The target is an organic solvent tolerance-like N-terminal domain-containing protein from Alphaproteobacteria, and the sequence used here may be one domain of it.

Target sequence: MKQKILLLCLLSSSLVIAKVPPPLRVTADEMTYNDKTKISVAQGKAVATFSNSDGKQILQADSMTAHHNDDDVNGVDALFAKSTTNVPVLFHSPALTATATTCRYDGKTHNIFCSGCVKVTDLKKKDTITGDTATINIQTKMYRVNSIGDNLSEAILHTGPTAHNP

The site lies mostly across β-strands. On the target, Ile39, Val41, Thr65, His67, Ala78, Phe80 and Phe113 offer packing surface, alongside the charged Lys36, Asp70, Asp77, Lys82, Arg104, Asp106 and Lys108. The binder is an 86-residue minibinder that meets this surface mainly with its second and fourth helices.

Starting design: SAREALRRFVRSVVREAEENPNEDFNEDLDAELLEAEDEEDLVRIYLRLRKGGEFLEAVFVAQILLDLAKDDETASAVLERLRAAQ

All structures and binding effects described here come from computer prediction, not laboratory measurement. Each candidate is made from the current lead, the best design so far, and compared with it.

## Lys70→Arg

In the predictions, the Lys70→Arg replacement seems to help. The binder's Lys70, in a loop after helix 4, forms a salt bridge with the target's Asp70. Arginine keeps it and also reaches the target's Asp71, plausibly because its broad guanidinium group can span neighbouring carboxylates.

Other contacts shift and may contribute. The binder's Glu18, Phe25 and Leu42 pick up the target's Arg104, Thr102 and Thr37 respectively, while binder residues Asp24, Gln63 and Leu68 lose contacts. This candidate becomes the current lead.

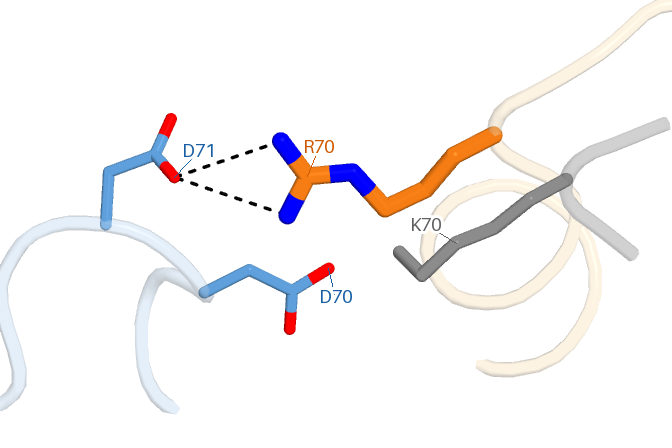
Lys70→Arg beside the target's Asp70 and Asp71, with the old side chain gray, the new one orange and target residues blue. Throughout, dashed lines are the polar contacts of just the one model drawn; the text follows the consensus of the predictions, so the two can differ.

## Glu18→Trp

There is reason to expect that Glu18→Trp makes binding much weaker. From helix 1 of the binder, Glu18 pairs with the target's Arg104 and rests against its Phe113. With tryptophan, the model finds no reliable placement for the binder. An indole might seem a good neighbour for phenylalanine, but it gives up the negative charge and may be too bulky here. Glu18 stays.

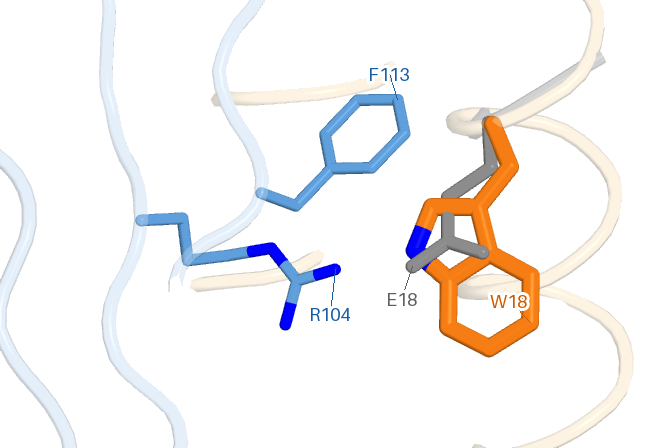
Glu18→Trp, overlaid on the earlier design's pose, with the target's Arg104 and Phe113.

## Asp30→His and Ala36→Asn

With Asp30→His and Ala36→Asn together, predicted affinity falls far below that of the current lead. The binder's Asp30, on helix 2, touches the target's Val41, hydrogen-bonds to its Ser63 and Thr65, and forms a salt bridge with its Lys82. The binder's loop residue Ala36 makes a backbone hydrogen bond to the target's Asn34.

The candidate has no dependable bound arrangement. Losing the acid beside the target's Lys82 is a plausible cause, but the two replacements cannot be judged separately, and neither is kept.

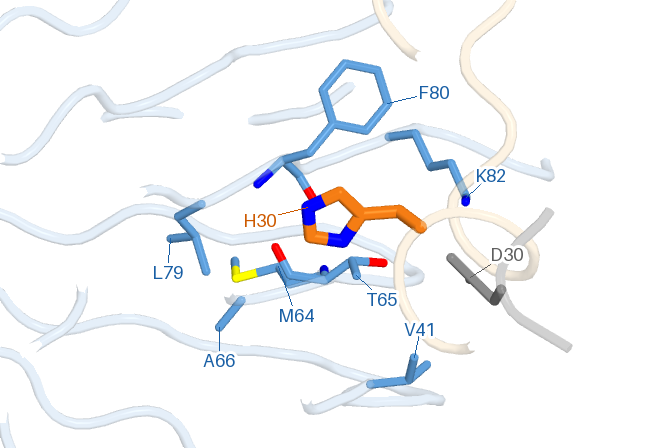
Asp30→His, overlaid on the earlier design's pose, with target residues including Val41, Thr65, Phe80 and Lys82.

## Leu34→Glu

The computed effect of Leu34→Glu on target engagement is a large reduction. Near the end of binder helix 2, Leu34 lies against the target's Thr32 and Val41, and its backbone hydrogen-bonds to the target's Asn34. The glutamate version cannot be placed with confidence. It probably trades a well-fitted hydrocarbon for a charge that is costly to shield from water. Leucine is retained.

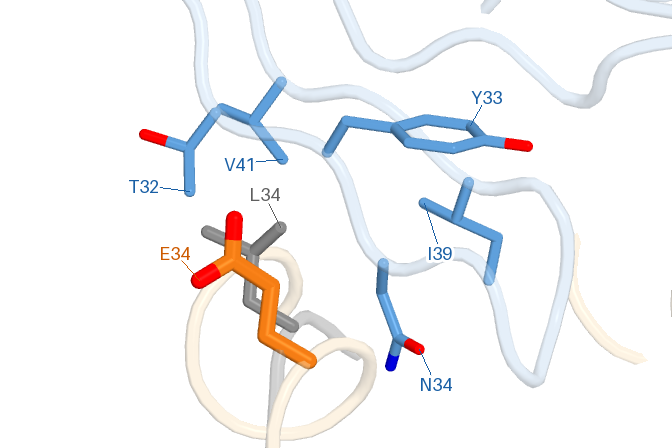
Leu34→Glu, overlaid on the earlier design's pose, with the target's Thr32, Tyr33, Asn34, Ile39 and Val41.

## Gln63→Tyr

The Gln63→Tyr replacement sharply reduces predicted affinity. In the current lead, Gln63 on binder helix 4 has no consistent partner on the target, whereas tyrosine hydrogen-bonds to the target's Asp106. Meanwhile, the binder's Asp67 loses its salt bridge to the target's Lys108, and the binder's Leu56 leaves the target's Phe80. The ring may disturb the helix's fit, although these contacts do not fully explain so large a drop. The candidate is set aside.

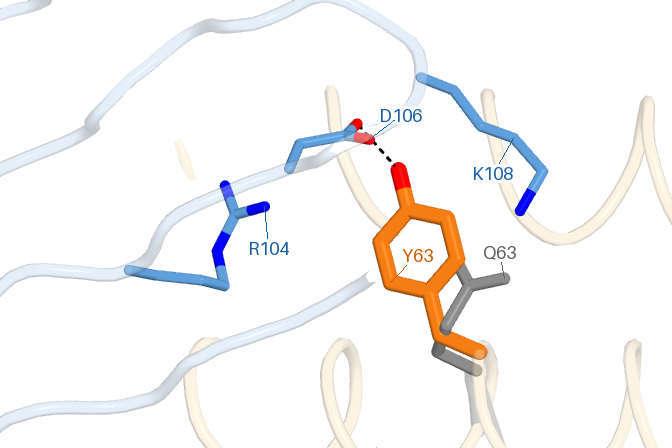
Gln63→Tyr with the target's Arg104, Asp106 and Lys108.

## Ala36→Ser and Ile64→Leu

Against the current lead, Ala36→Ser with Ile64→Leu is predicted to give a much poorer binder. The binder's Ser36 preserves the backbone bond to the target's Asn34. On helix 4, Ile64 touches the target's Ile39 and His67, but leucine reaches only Ile39.

The whole binder shifts. Its Leu68 moves onto the target's His67, while its Glu18, Pro21 and Asp30 lose their links to the target's Arg104, Ile148 and Thr65 respectively. The different branching of leucine could reseat the helix, though serine may share the blame. Both are dropped.

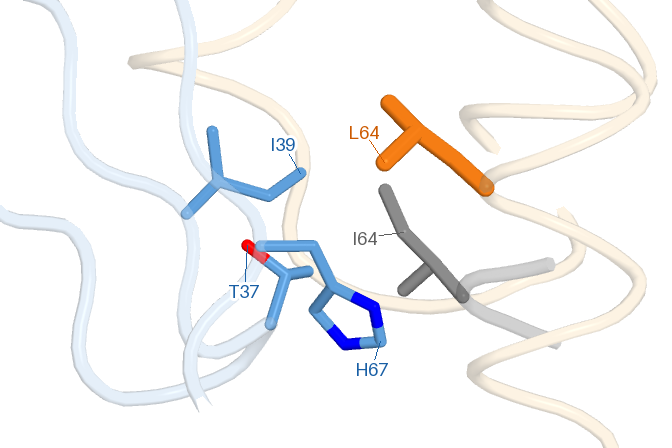
Ile64→Leu with the target's Thr37, Ile39 and His67.

## Phe60→Gln

The Phe60→Gln change seems to hurt modelled binding. The binder's Phe60 projects from helix 4 onto the target's Thr65, Ala66, His67, Ala78, Leu79 and Phe80. Glutamine holds on to only Thr65 and Phe80, and a new contact between the binder's Leu68 and the target's Thr37 does not make up the difference. A slender, polar side chain probably covers this patch less well than a flat ring. Phe60 remains.

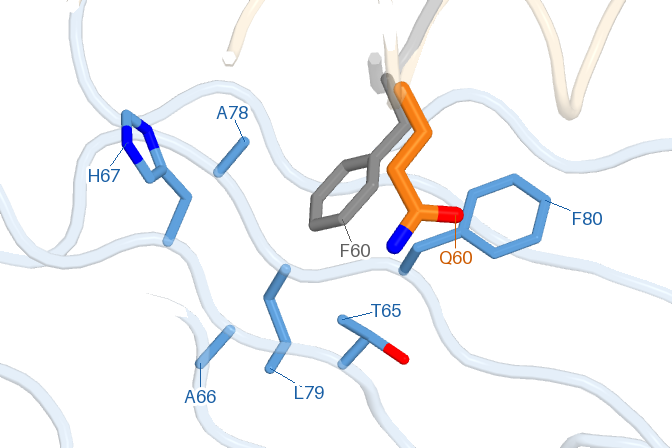
Phe60→Gln with the target's Thr65, Ala66, His67, Ala78, Leu79 and Phe80.

## Asp67→Asn

Weaker binding is to be expected from Asp67→Asn. The binder's Asp67, on helix 4, touches and hydrogen-bonds to the target's His67 and pairs with its Lys108, but also sits near the like-charged target residue Asp77. Asparagine removes that repulsion and keeps the histidine contacts, while the salt bridge becomes a hydrogen bond. The binder's Leu42 also loses the target's Thr37. The attraction to lysine appears to be worth more than the repulsion costs, and aspartate stays.

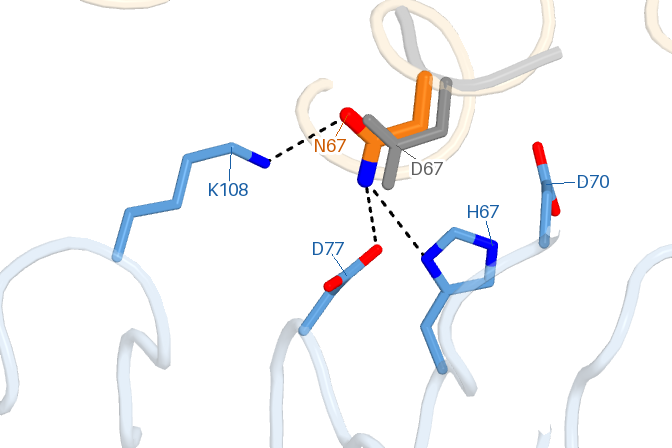
Asp67→Asn with the target's His67, Asp70, Asp77 and Lys108.

## Phe60→Trp

The Phe60→Trp candidate's predicted affinity sinks far below the current lead's. Where the binder's phenylalanine spans the target patch around Thr65, Ala78 and Phe80, tryptophan yields no convincing complex. Taken with the glutamine result, this suggests that the position needs nonpolar coverage of a particular size, and that a fused ring overfills the space. The lead is unchanged.

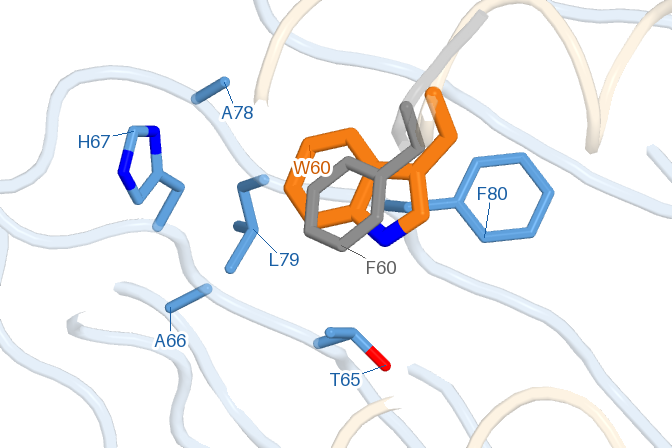
Phe60→Trp with the target's Thr65, Ala66, His67, Ala78, Leu79 and Phe80.

## Leu34→Ser

For Leu34→Ser, modelled engagement of the target is greatly reduced. The binder's leucine covers the target's Thr32 and Val41, and with serine the docking becomes uncertain. Serine is small and neutral, so charge alone cannot account for both results at this position. The likelier common cause is the loss of leucine's nonpolar packing, and Leu34 is kept.

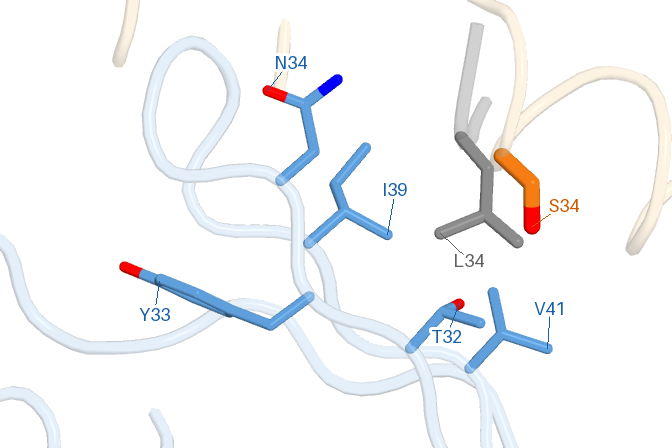
Leu34→Ser with the target's Thr32, Tyr33, Asn34, Ile39 and Val41.

## Glu35→Pro

The Glu35→Pro replacement is computed to lower affinity severely. The binder's Glu35, at the end of helix 2, only grazes the target's Asn34, yet the proline candidate has no well-defined position on the target. Proline lacks an amide hydrogen and restricts the backbone, so it may distort the flanking binder residues Leu34 and Ala36, both of which bond to that asparagine through their main chain. It is not carried forward.

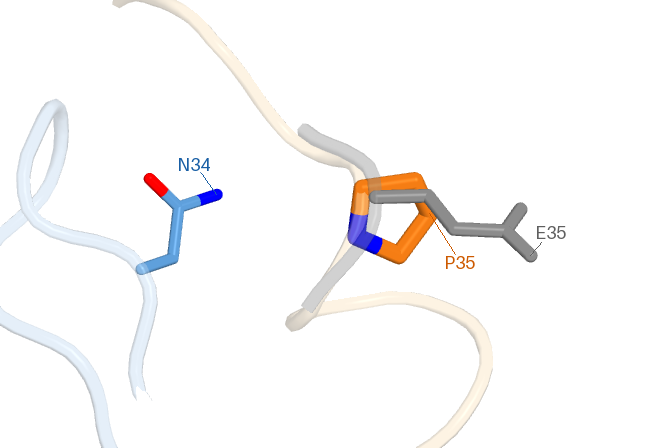
Glu35→Pro with the target's Asn34.

## Val59→Tyr

Compared with the current lead, Val59→Tyr is predicted to leave a far poorer binder. Val59, on binder helix 4, sits against the target's Arg104. Tyrosine can stack on arginine in other settings, but here no trustworthy binding mode emerges. There may be room for only a compact side chain between helix and sheet. Valine stays.

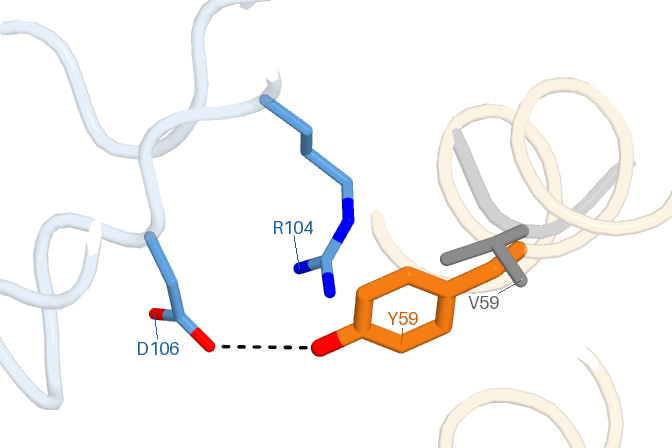
Val59→Tyr with the target's Arg104 and Asp106.

## Leu33→Pro and Phe60→Gln

Together, Leu33→Pro and Phe60→Gln seem to hurt predicted binding badly. The binder's Leu33, on helix 2, touches the target's Ile39 and makes a backbone bond to its Asn34, while the binder's Phe60 covers the patch beside the target's Phe80. The model cannot settle on a complex for this pair. Phe60→Gln alone costs less and still docks, so proline probably adds damage, perhaps by disrupting helix 2. Neither is adopted.

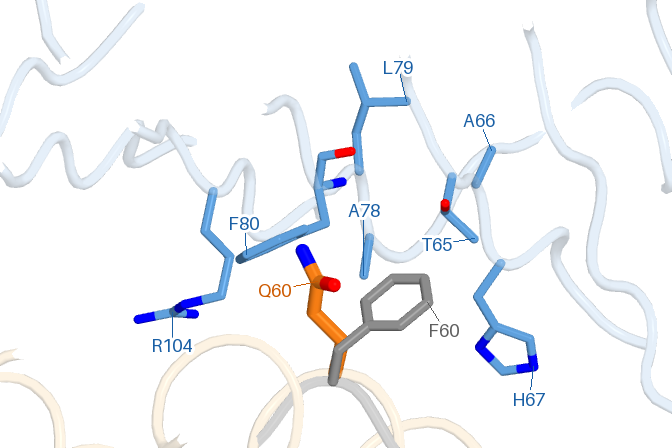
Phe60→Gln, overlaid on the earlier design's pose, with target residues including Thr65, His67, Phe80 and Arg104.

## Asn26→Trp and Asp30→Glu

There are grounds to expect stronger binding from Asn26→Trp with Asp30→Glu. The binder's loop residue Asn26 has no lasting target contact, and tryptophan just brushes the target's Lys82. The binder's Glu30 keeps the packing against the target's Val41 and the salt bridge to its Lys82, but lacks aspartate's hydrogen bonds to the target's Ser63 and Thr65. The binder's Leu56 also loses the target's Phe80.

These contacts do not explain the gain, and neither replacement can be credited alone. Both go forward, and this candidate becomes the current lead.

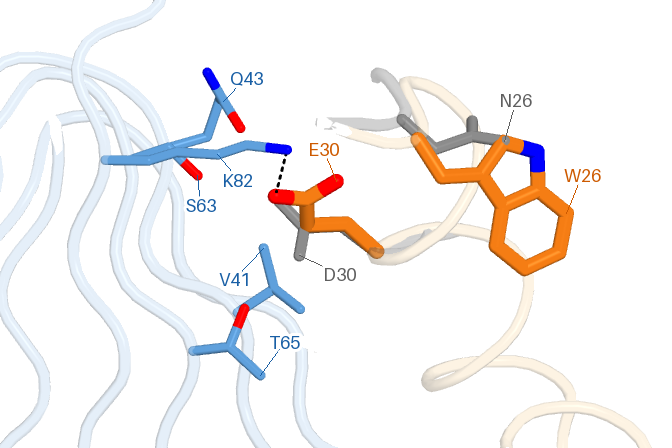
Asn26→Trp and Asp30→Glu with the target's Val41, Gln43, Ser63, Thr65 and Lys82.

## Leu42→Arg and Leu56→Gln

With Leu42→Arg and Leu56→Gln, computed affinity drops far beneath the current lead's. Leu42, on binder helix 3, meets the target's Thr37, and Leu56, on helix 4, meets the target's Phe113. No credible docking remains once they are replaced. Either polar side chain could spoil the interface or the binder's own helical packing, and their effects cannot be separated. Both leucines stay.

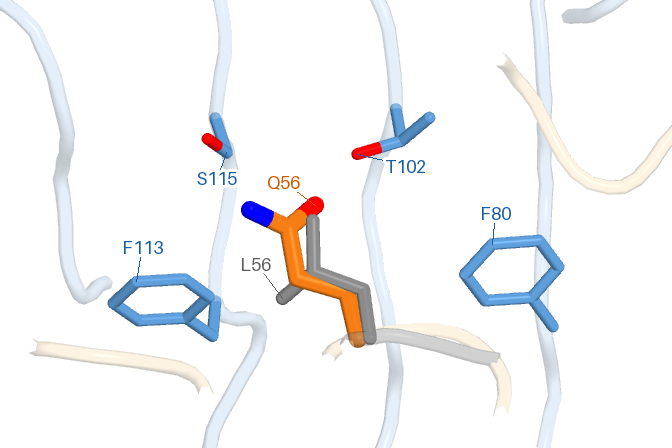
Leu56→Gln, overlaid on the earlier design's pose, with the target's Phe80, Thr102, Phe113 and Ser115.

## Leu33→Met

The predicted effect of Leu33→Met is improved engagement of the target. The binder's methionine keeps leucine's contact with the target's Ile39 and extends to its Thr65, although the backbone bond to the target's Asn34 disappears. A longer, flexible nonpolar chain may let helix 2 settle better. Consistent with that, the binder's Leu29 now meets the target's Phe80, and the backbone of the binder's Trp26 bonds to the target's Lys82.

Helix 4 gives a little in return: its Phe60 leaves the target's Ala66, its Ile64 leaves the target's Ile39, and its Asp67 stops hydrogen-bonding to the target's His67. Met33 is carried forward.

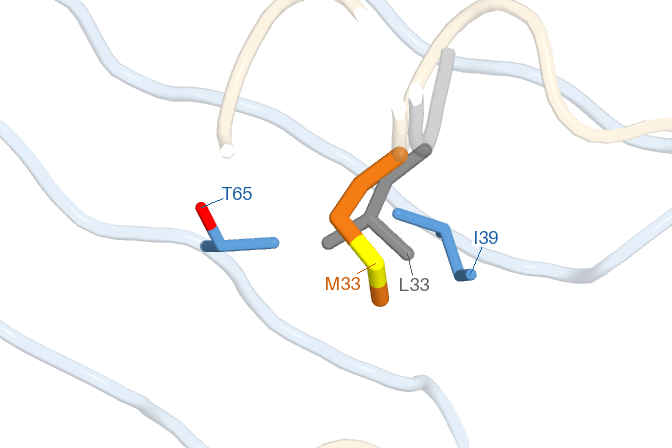
Leu33→Met with the target's Ile39 and Thr65.

## What the target wants

The best design overall combines Asn26→Trp, Asp30→Glu, Leu33→Met and Lys70→Arg. It is predicted to bind far better than the starting design, with a confidently modelled interface.

Final design: SAREALRRFVRSVVREAEENPNEDFWEDLEAEMLEAEDEEDLVRIYLRLRKGGEFLEAVFVAQILLDLARDDETASAVLERLRAAQ

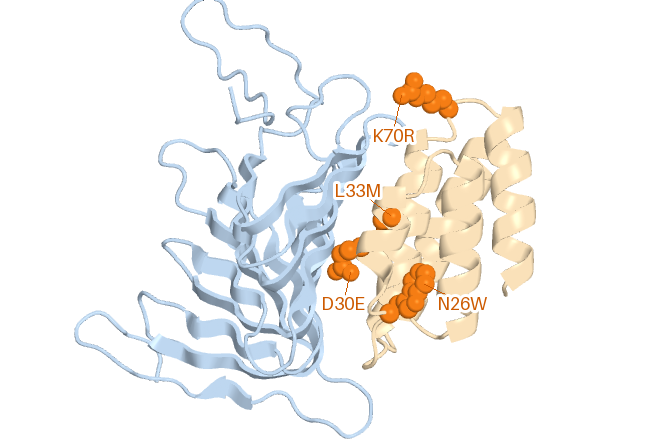
The whole final complex, with the target pale blue, the binder pale orange and side chains that differ from the start as orange spheres.

The predictions favor a closely fitted nonpolar centre on binder helices 2 and 4. Phenylalanine at position 60 suits the target patch around Thr65, Ala78 and Phe80. Leucine at 34 covers the target's Thr32 and Val41, methionine at 33 spans its Ile39 and Thr65, and a compact valine at 59 fits against its Arg104. The binder's Leu42, Leu56 and Ile64 are reasonable to keep, though they are changed only in paired replacements.

Around that centre, the predictions favor complementary charges: binder acids at 18, 30 and 67 facing the target's Arg104, Lys82 and Lys108 respectively, and binder Arg70 facing the target's Asp70. The support for binder Glu30 and Trp26 applies to them as a pair.

They disfavor larger aromatics at binder positions 18, 59, 60 and 63, polar side chains at 34 and 60, removal of the charge at 67, and proline in helix 2.